# Reading a nanobody interface with a fungal Arf GTPase activating protein

The target is a fungal Arf GTPase activating protein, possibly just one domain of it: MSNKELTKQEITDVFKKLKAARRENKACFDCGAKNPTWSSVTFGVYLCLDCSAVHRNMGVHITFESNRSVVLDSWTVDQLRIMKVSGNANAAEWFRAHGTGNYKDAKAKYTSSAGVKYRVRIKRLCVGVS

The starting binder is a 116-residue nanobody: QVQLQESGGGLVQPGGSLRLSCAASGDVSSILAMGWYRQSPGKQRELVATIFRDGSTEHVYSVKGRFTISRENAKNAWYLQMNSLKPEDTGVYYCHAIDRRNRDSWGQGTQVTVSS

Computed backbone of the complex, before any changes:
Amino acid sequence: MSNKELTKQEITDVFKKLKAARRENKACFDCGAKNPTWSSVTFGVYLCLDCSAVHRNMGVHITFESNRSVVLDSWTVDQLRIMKVSGNANAAEWFRAHGTGNYKDAKAKYTSSAGVKYRVRIKRLCVGVS
Amino acid sequence: QVQLQESGGGLVQPGGSLRLSCAASGDVSSILAMGWYRQSPGKQRELVATIFRDGSTEHVYSVKGRFTISRENAKNAWYLQMNSLKPEDTGVYYCHAIDRRNRDSWGQGTQVTVSS
Repeated sequence: MSNKELTKQEITDVFKKLKAARRENKACFDCGAKNPTWSSVTFGVYLCLDCSAVHRNMGVHITFESNRSVVLDSWTVDQLRIMKVSGNANAAEWFRAHGTGNYKDAKAKYTSSAGVKYRVRIKRLCVGVS
Repeated sequence: QVQLQESGGGLVQPGGSLRLSCAASGDVSSILAMGWYRQSPGKQRELVATIFRDGSTEHVYSVKGRFTISRENAKNAWYLQMNSLKPEDTGVYYCHAIDRRNRDSWGQGTQVTVSS
């Protein structure tokens, strides 16, 4: 398990590649707003400012600021791996397959059994020999 | 955060059985899922089984039908019942928890040796 922090340029390059590879990552996972600048590392999805605030206000769910500034957005290799194994498309498919794809209430969606299993699943895909 | 302590490892003949235990202390109510991992010499640590807060379980294909993950809520304990053990099951077995803050907690590991 690696918790090394990356330079601002390294973080920028990773997100450039992730967004270039998957167009779904160029829109807010919850509301569809273009060019999201925030992320939920808990679920590995991209969010606009307003939707990231909703996630933060759901209590124990962790939303990390991304793409704002080096001072505020300290990213580790492990956190970027979550964004790589998840992403908006994979998350959307999971929630759709588990009957929660059309939820409008963020709290209901992300605290559901499907939400809990998804965040555990992507976390475990990134857990390795440390 | 939680602290985890494994027990129950040992030396067993092929075809034998062992039951591993994982005792949890600390903020146990924060646990979303518990799992067992194993690491064979020279290999990466690999997931063996998971039990979620809702009681549902998942096992990897290589142990399905032979291993069963379970929990005993009254004791804050989780178990891995291992039946029909094979030499390839040899390794160090780790208990692992993921909590509501997405933190990982690991036990120290317990050695399982299946001697052919």

The site is mostly helical. On the target, basic K117, R119, R121, K123 and R124 lie among hydrophobic V116, V120 and L125, with W94, H98 and S113 nearby and V127 and G128 in a loop. Numbering is sequential along each chain, rather than by an antibody scheme.

All structures here are computed, and every verdict on binding comes from prediction rather than measurement. Each variant is built on and compared with the incumbent, the best design so far. Substitutions are always in the binder.

## 1. R53I, D54Q and D104H

In CDR2, R53 grazes target V116, while D54 hydrogen-bonds to target S113 and forms a salt bridge with K117. In CDR3, D104 pairs with target K123. What follows from R53I, D54Q and D104H?

The variant is a far poorer predicted binder, with no reliable pose, so the starting design stays. Removing acids that face lysines is a plausible cause, though the substitutions cannot be separated.

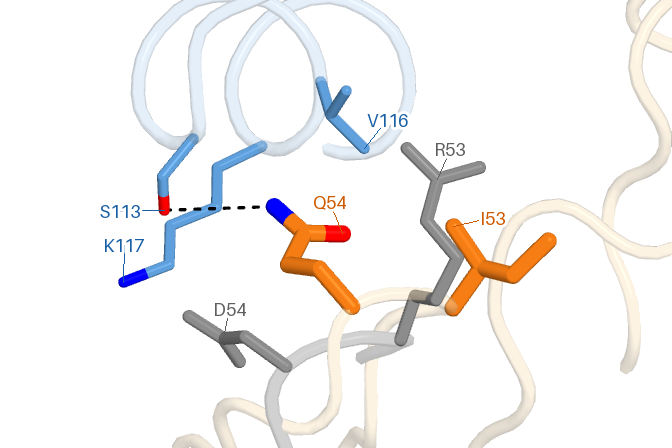
D54Q and R53I near target S113, V116 and K117, with old side chains gray, new ones orange and target residues blue. The close-ups each come from a single predicted structure, whose polar contacts are dashed; the discussion ignores those that don't recur across predictions.

## 2. S56T and R100W

S56 in CDR2 hydrogen-bonds to target K117, and R100 in CDR3 makes a backbone hydrogen bond to target R119. How do S56T and R100W fare?

They are predicted to strengthen binding and are carried forward. Both hydrogen bonds survive, and W100 adds packing against target H61. That contact, or less positive charge near a basic surface, may help, but neither substitution is tested alone.

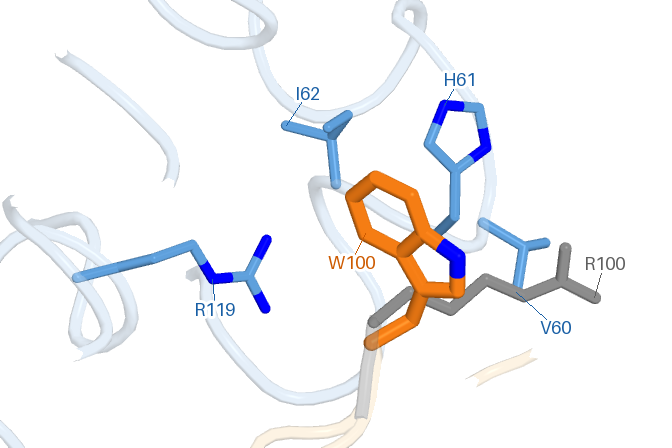
R100W beside target V60, H61, I62 and R119.

## 3. T50R, D54W and W100Y

T50 in CDR2 packs against and hydrogen-bonds to target R124. D54 holds target S113 and K117, and W100 meets target H61 and R119. What do T50R, D54W and W100Y do?

They are predicted to destabilize the complex severely, leaving no dependable pose, and are dropped. An arginine facing target R124 could be repelled, and tryptophan cannot replace D54's salt bridge.

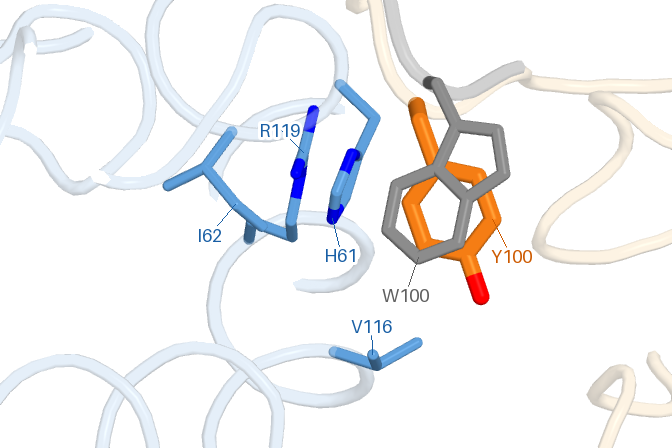
W100Y, overlaid on the earlier pose, near target H61, I62, V116 and R119.

## 4. D54G

What happens with D54G alone, which removes the side chain bonded to target S113 and K117?

The result is a much poorer predicted binder that cannot be placed with confidence, and the incumbent stands. This isolates position 54. Glycine may loosen the loop, but the lost carboxylate is the simpler explanation, since it also fits the glutamine and tryptophan variants.

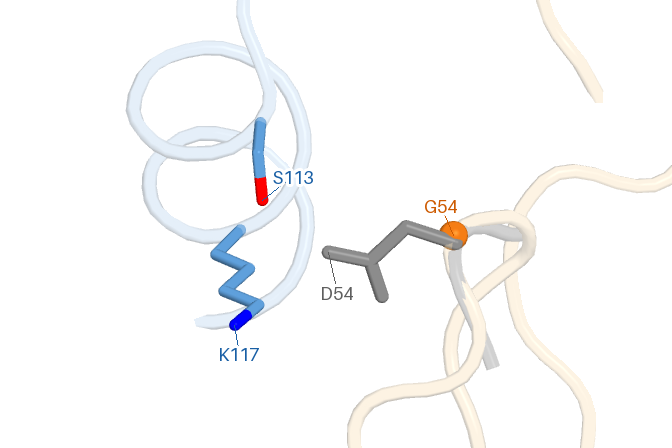
D54G, overlaid on the earlier pose, near target S113 and K117.

## 5. L32I, F52I and E58A

L32 in CDR1 rests on target V116 and R119. In CDR2, F52 lies against target K117 and V120, while E58 has no lasting contact. How does the interface respond to L32I, F52I and E58A?

Predicted binding weakens sharply and no trustworthy pose emerges, so none is kept. Isoleucine may be a poor stand-in for F52's flat ring, though the other substitutions could contribute.

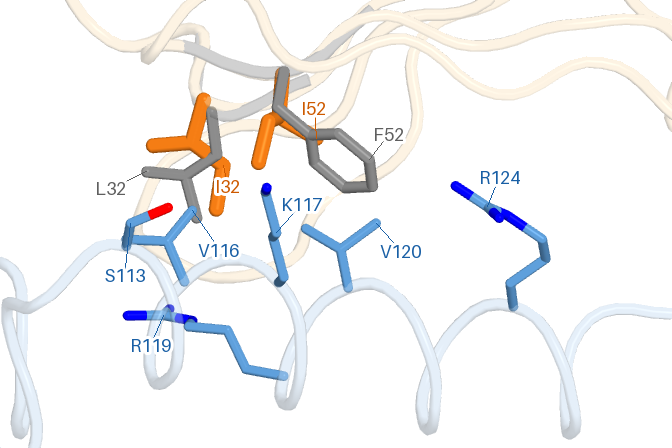
F52I and L32I, overlaid on the earlier pose, near target V116, K117, R119 and V120.

## 6. A33I, D99T and D104P

A33 in CDR1 only brushes target V120, and D99 in CDR3 brushes target R119. D104 pairs with target K123. What comes of A33I, D99T and D104P?

The incumbent remains, as this is a far poorer predicted binder without a credible pose. Isoleucine might crowd the helix, proline might distort CDR3, and the loss of acids may also count.

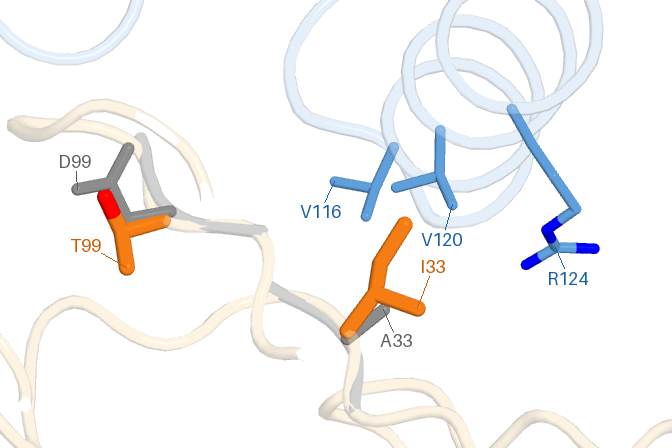
A33I and D99T, overlaid on the earlier pose, near target V116, V120 and R124.

## 7. F52Y and W100R

F52 packs against target K117 and V120, while W100 touches target H61 and bonds through the backbone to R119. Where do F52Y and W100R leave the design?

Predicted binding is essentially unchanged, and the incumbent is retained. Y52 keeps the same partners, while R100 keeps the backbone bond but loses target H61. Either both substitutions matter little here or their effects cancel.

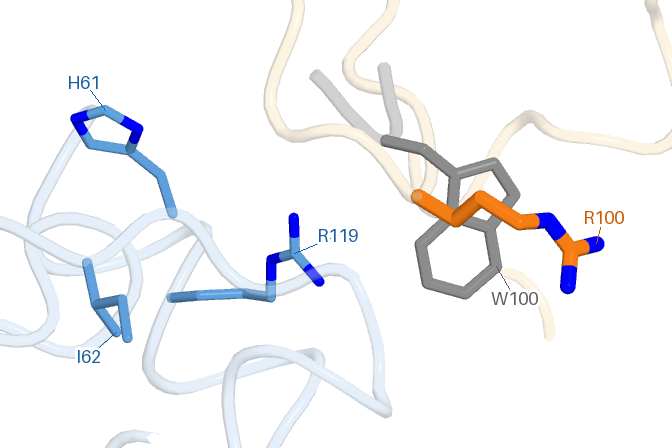
W100R beside target H61, I62 and R119.

## 8. T56E, H96D and N102D

T56 hydrogen-bonds to target K117. In CDR3, H96 has no persistent contact in the incumbent, and N102 hydrogen-bonds to target R119 and, through the backbone, K123. What is the effect of T56E, H96D and N102D?

The trio is predicted to stabilize the complex and gives a new incumbent. E56 forms a salt bridge with target K117 and also packs against and hydrogen-bonds to target H98. D96 pairs with target R124, while D102 pairs with target R119 and rests on K123.

The pose shifts, bringing framework Y37 against target R124 and V127. L32 leaves target R119, F52 leaves target V120, and D54 loses its bond to target S113. Matching acids to a basic surface probably explains the gain, with individual shares unknown.

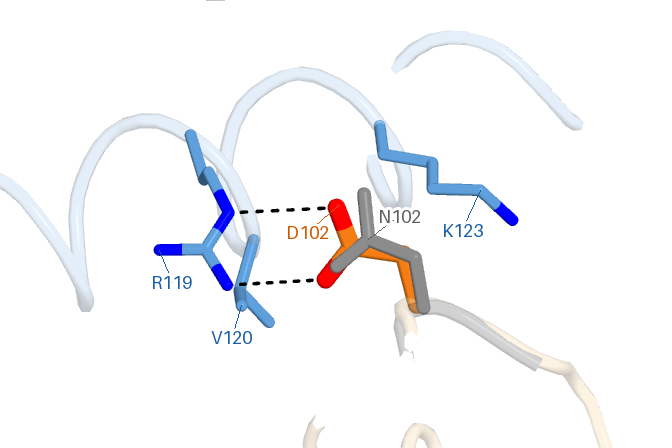
N102D near target R119, V120 and K123, with the old binder overlaid on the new pose.

## 9. M34F

M34 in CDR1 scarcely reaches target R124. What does M34F change?

Predicted binding stays about level, so methionine is kept. F34 is just as marginal a contact, probably because this position points mainly into the nanobody's core.

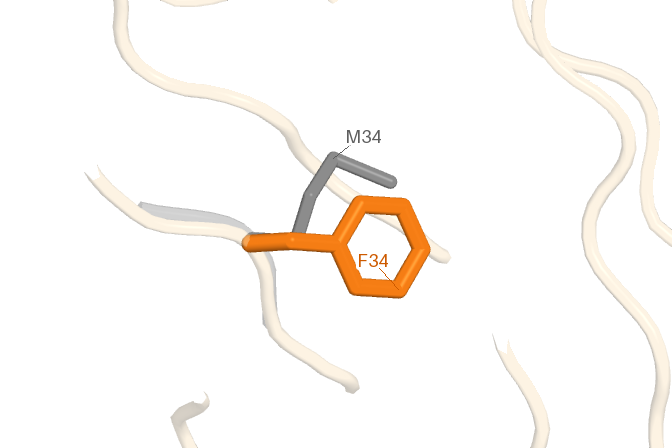
M34F, with no target residue close enough to draw.

## 10. L32E, F52L and D102E

L32 now packs against target V116 and V120, and F52 against target W94, K117 and R121. D102 pairs with target R119 and touches K123. How do L32E, F52L and D102E compare?

They are predicted to weaken binding and are discarded. The nanobody adopts a different pose: E32 touches target V120, L52 moves to target K123, and E102 meets target W94 and K117 and pairs with R121. Losing the ring at 52 and putting charge against valines may disfavor the earlier arrangement.

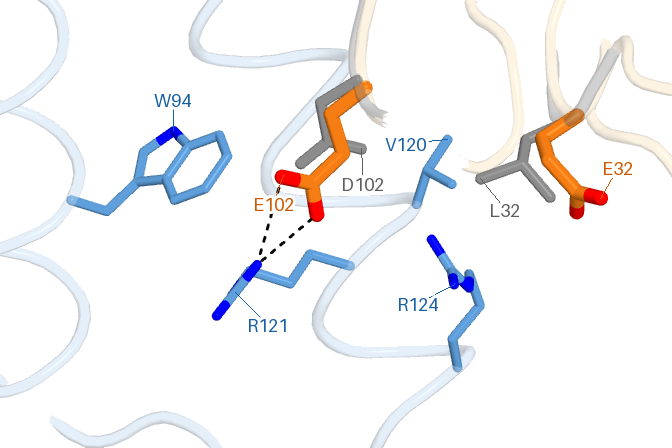
D102E and L32E near target W94, V120, R121 and R124, with the old binder overlaid on the new pose.

## 11. E58P and D96N

In the incumbent, E58 packs against and pairs with target R121, and D96 pairs with target R124. What results from E58P and D96N?

The pair is predicted to destabilize the complex greatly, with no convincing pose, and is set aside. Neither replacement can form a salt bridge, and proline may also disturb the strand. Which matters more is unresolved.

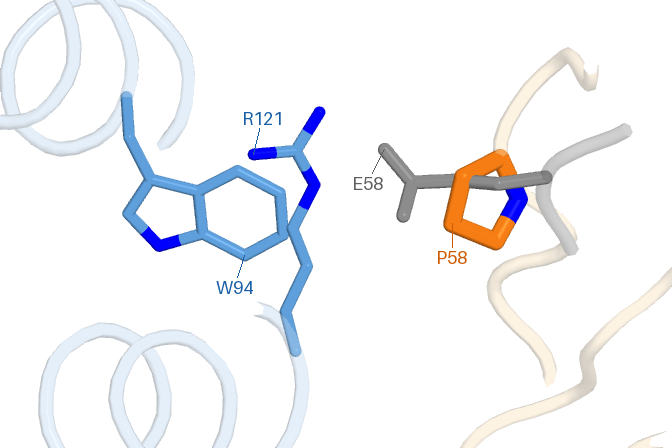
E58P, overlaid on the earlier pose, near target W94 and R121.

## 12. F52Y

F52 sits against target W94, K117 and R121. What does F52Y do by itself in this setting?

It yields a better predicted binder, which becomes the incumbent. Y52 keeps target W94 and K117 and trades R121 for V120, while D104 loses its salt bridge to target K123. The ring may sit better in the shifted pose, although the contacts do not clearly explain the gain.

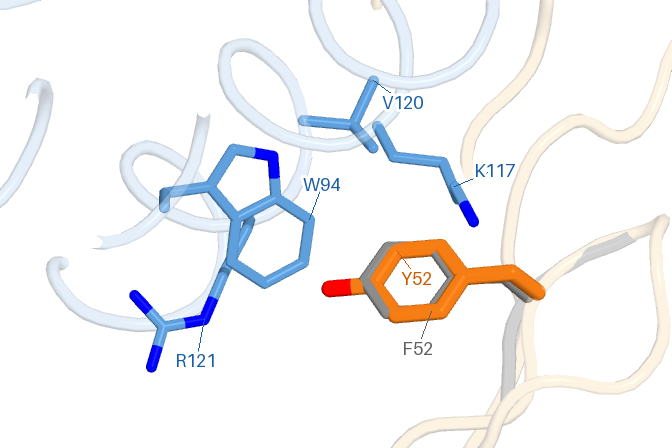
F52Y among target W94, K117, V120 and R121.

## 13. M34Y, T50E and E58Y

M34 grazes target R124, which T50 packs against and hydrogen-bonds to. E58 rests on target W94 and pairs with R121. What about M34Y, T50E and E58Y?

Together they are predicted to weaken binding substantially, so the incumbent holds. Yet E50 forms salt bridges with target R121 and R124, Y58 packs against target R121 and L125, and Y34 remains peripheral. D54 loses its packing on target K117, while Y52 and D102 gain hydrogen bonds involving backbone.

These contacts do not account for so large a drop. Burying a charge at 50 or crowding the core at 34 may be costly.

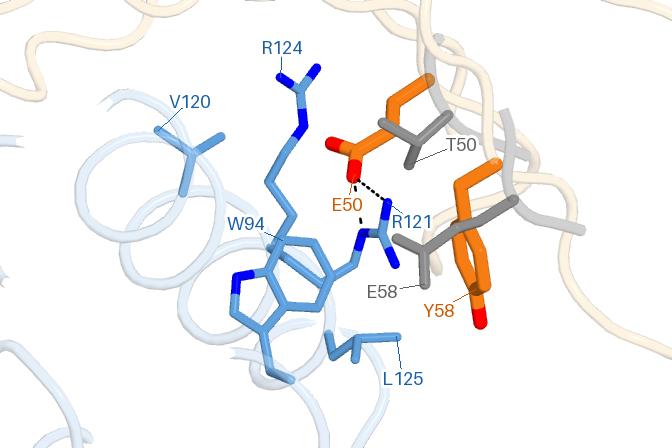
T50E and E58Y near target W94, V120, R121, R124 and L125.

## 14. Y52N, E58D and I98V

Y52 packs against target W94, K117 and V120, and E58 meets target W94 and R121. The binder's I98, in CDR3, lies on target V120 and K123. What happens when Y52N, E58D and I98V shrink these side chains?

A far poorer predicted binder results, with no secure pose, and it is not kept. Asparagine lacks the ring's packing surface, and aspartate may fall short of target R121.

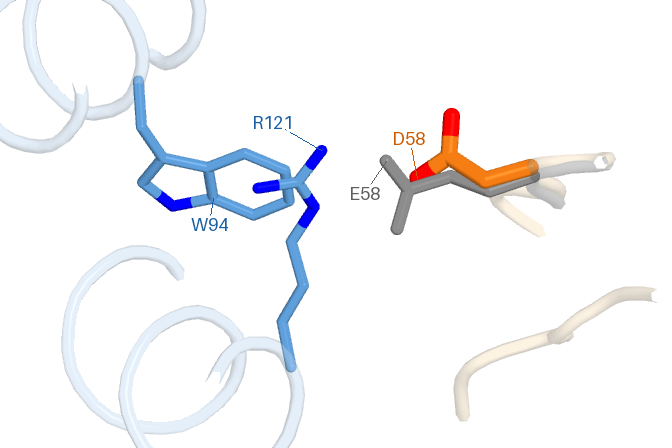
E58D, overlaid on the earlier pose, near target W94 and R121.

## 15. I98V

How does I98V alone affect a position that packs against target V120 and K123?

Predicted binding hardly moves, and isoleucine stays. V98 keeps target V120 and touches R124 instead of K123. This tolerance suggests that the previous loss arose mainly from Y52N, E58D or both.

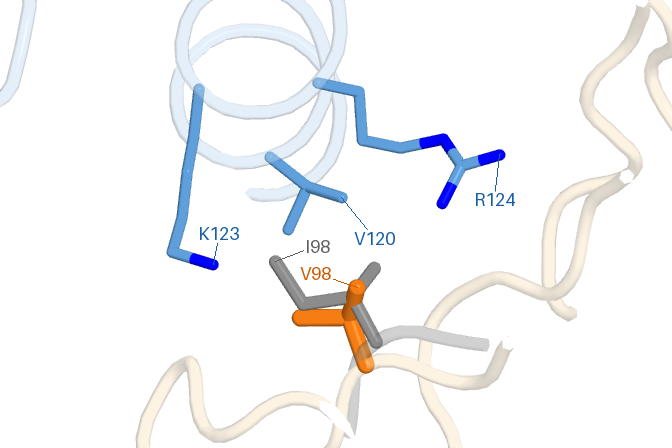
I98V beside target V120, K123 and R124.

## 16. I98Y, D102Y and D104Q

I98 lies on target V120 and K123. D102 packs against target R119 and K123 and pairs with R119, while D104 no longer has a stable contact. What do I98Y, D102Y and D104Q bring?

They are predicted to strengthen binding and are carried forward. Y98 spans target V120, K123 and R124, Y102 covers target V116, R119 and V120, and Q104 skims target R124 and V127. Framework L47 loses its contact with target R124. Broad rings lying over valines and the aliphatic stems of basic residues may outweigh the lost salt bridge, though no substitution is isolated.

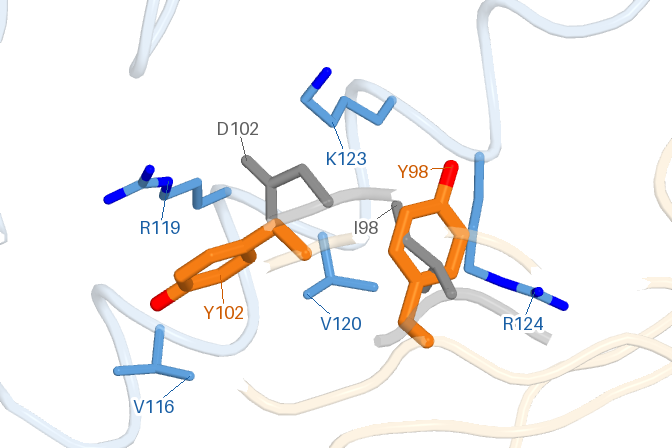
D102Y and I98Y against target V116, R119, V120, K123 and R124.

## What this target wants

The best design overall is variant 16: QVQLQESGGGLVQPGGSLRLSCAASGDVSSILAMGWYRQSPGKQRELVATIYRDGETEHVYSVKGRFTISRENAKNAWYLQMNSLKPEDTGVYYCDAYDWRYRQSWGQGTQVTVSS

It carries F52Y, S56E, H96D, I98Y, R100W, N102Y and D104Q, and is a far better predicted binder than the start, with a confidently modelled interface.

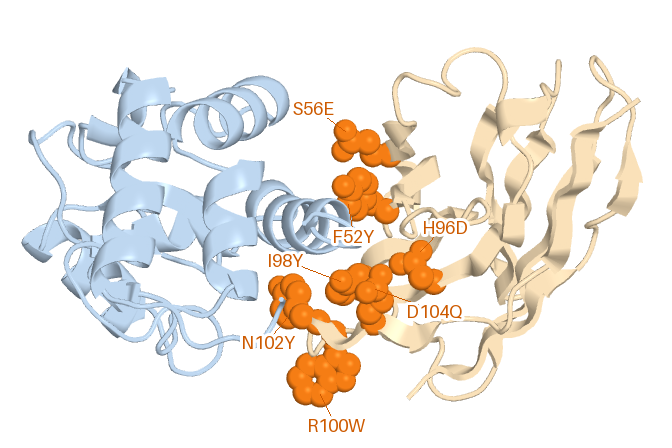
The final complex, with the target pale blue, the binder pale orange and side chains that differ from the start as orange spheres.

The predictions favor well-placed acids on the binder: D54 and E56 facing target K117, E58 facing target R121, and D96 facing target R124. D54 has the most direct support, while the others were changed only in combinations.

They also favor aromatic packing, with Y52 against target W94 and K117, and Y98 and Y102 over the helix around target V120. Small, polar T50 meets target R124, and L32 rests on target V116. Framework Y37, R45 and W106 surround target V127, and L47 touches target L125.

The modelled outcomes argue against removing the acid at 54 and, less directly, against a nonaromatic residue at 52, a long charged one at 50, or losing glutamate at 58. Extra salt bridges alone do not ensure stronger predicted binding, so charge is best matched where it leaves the packing intact.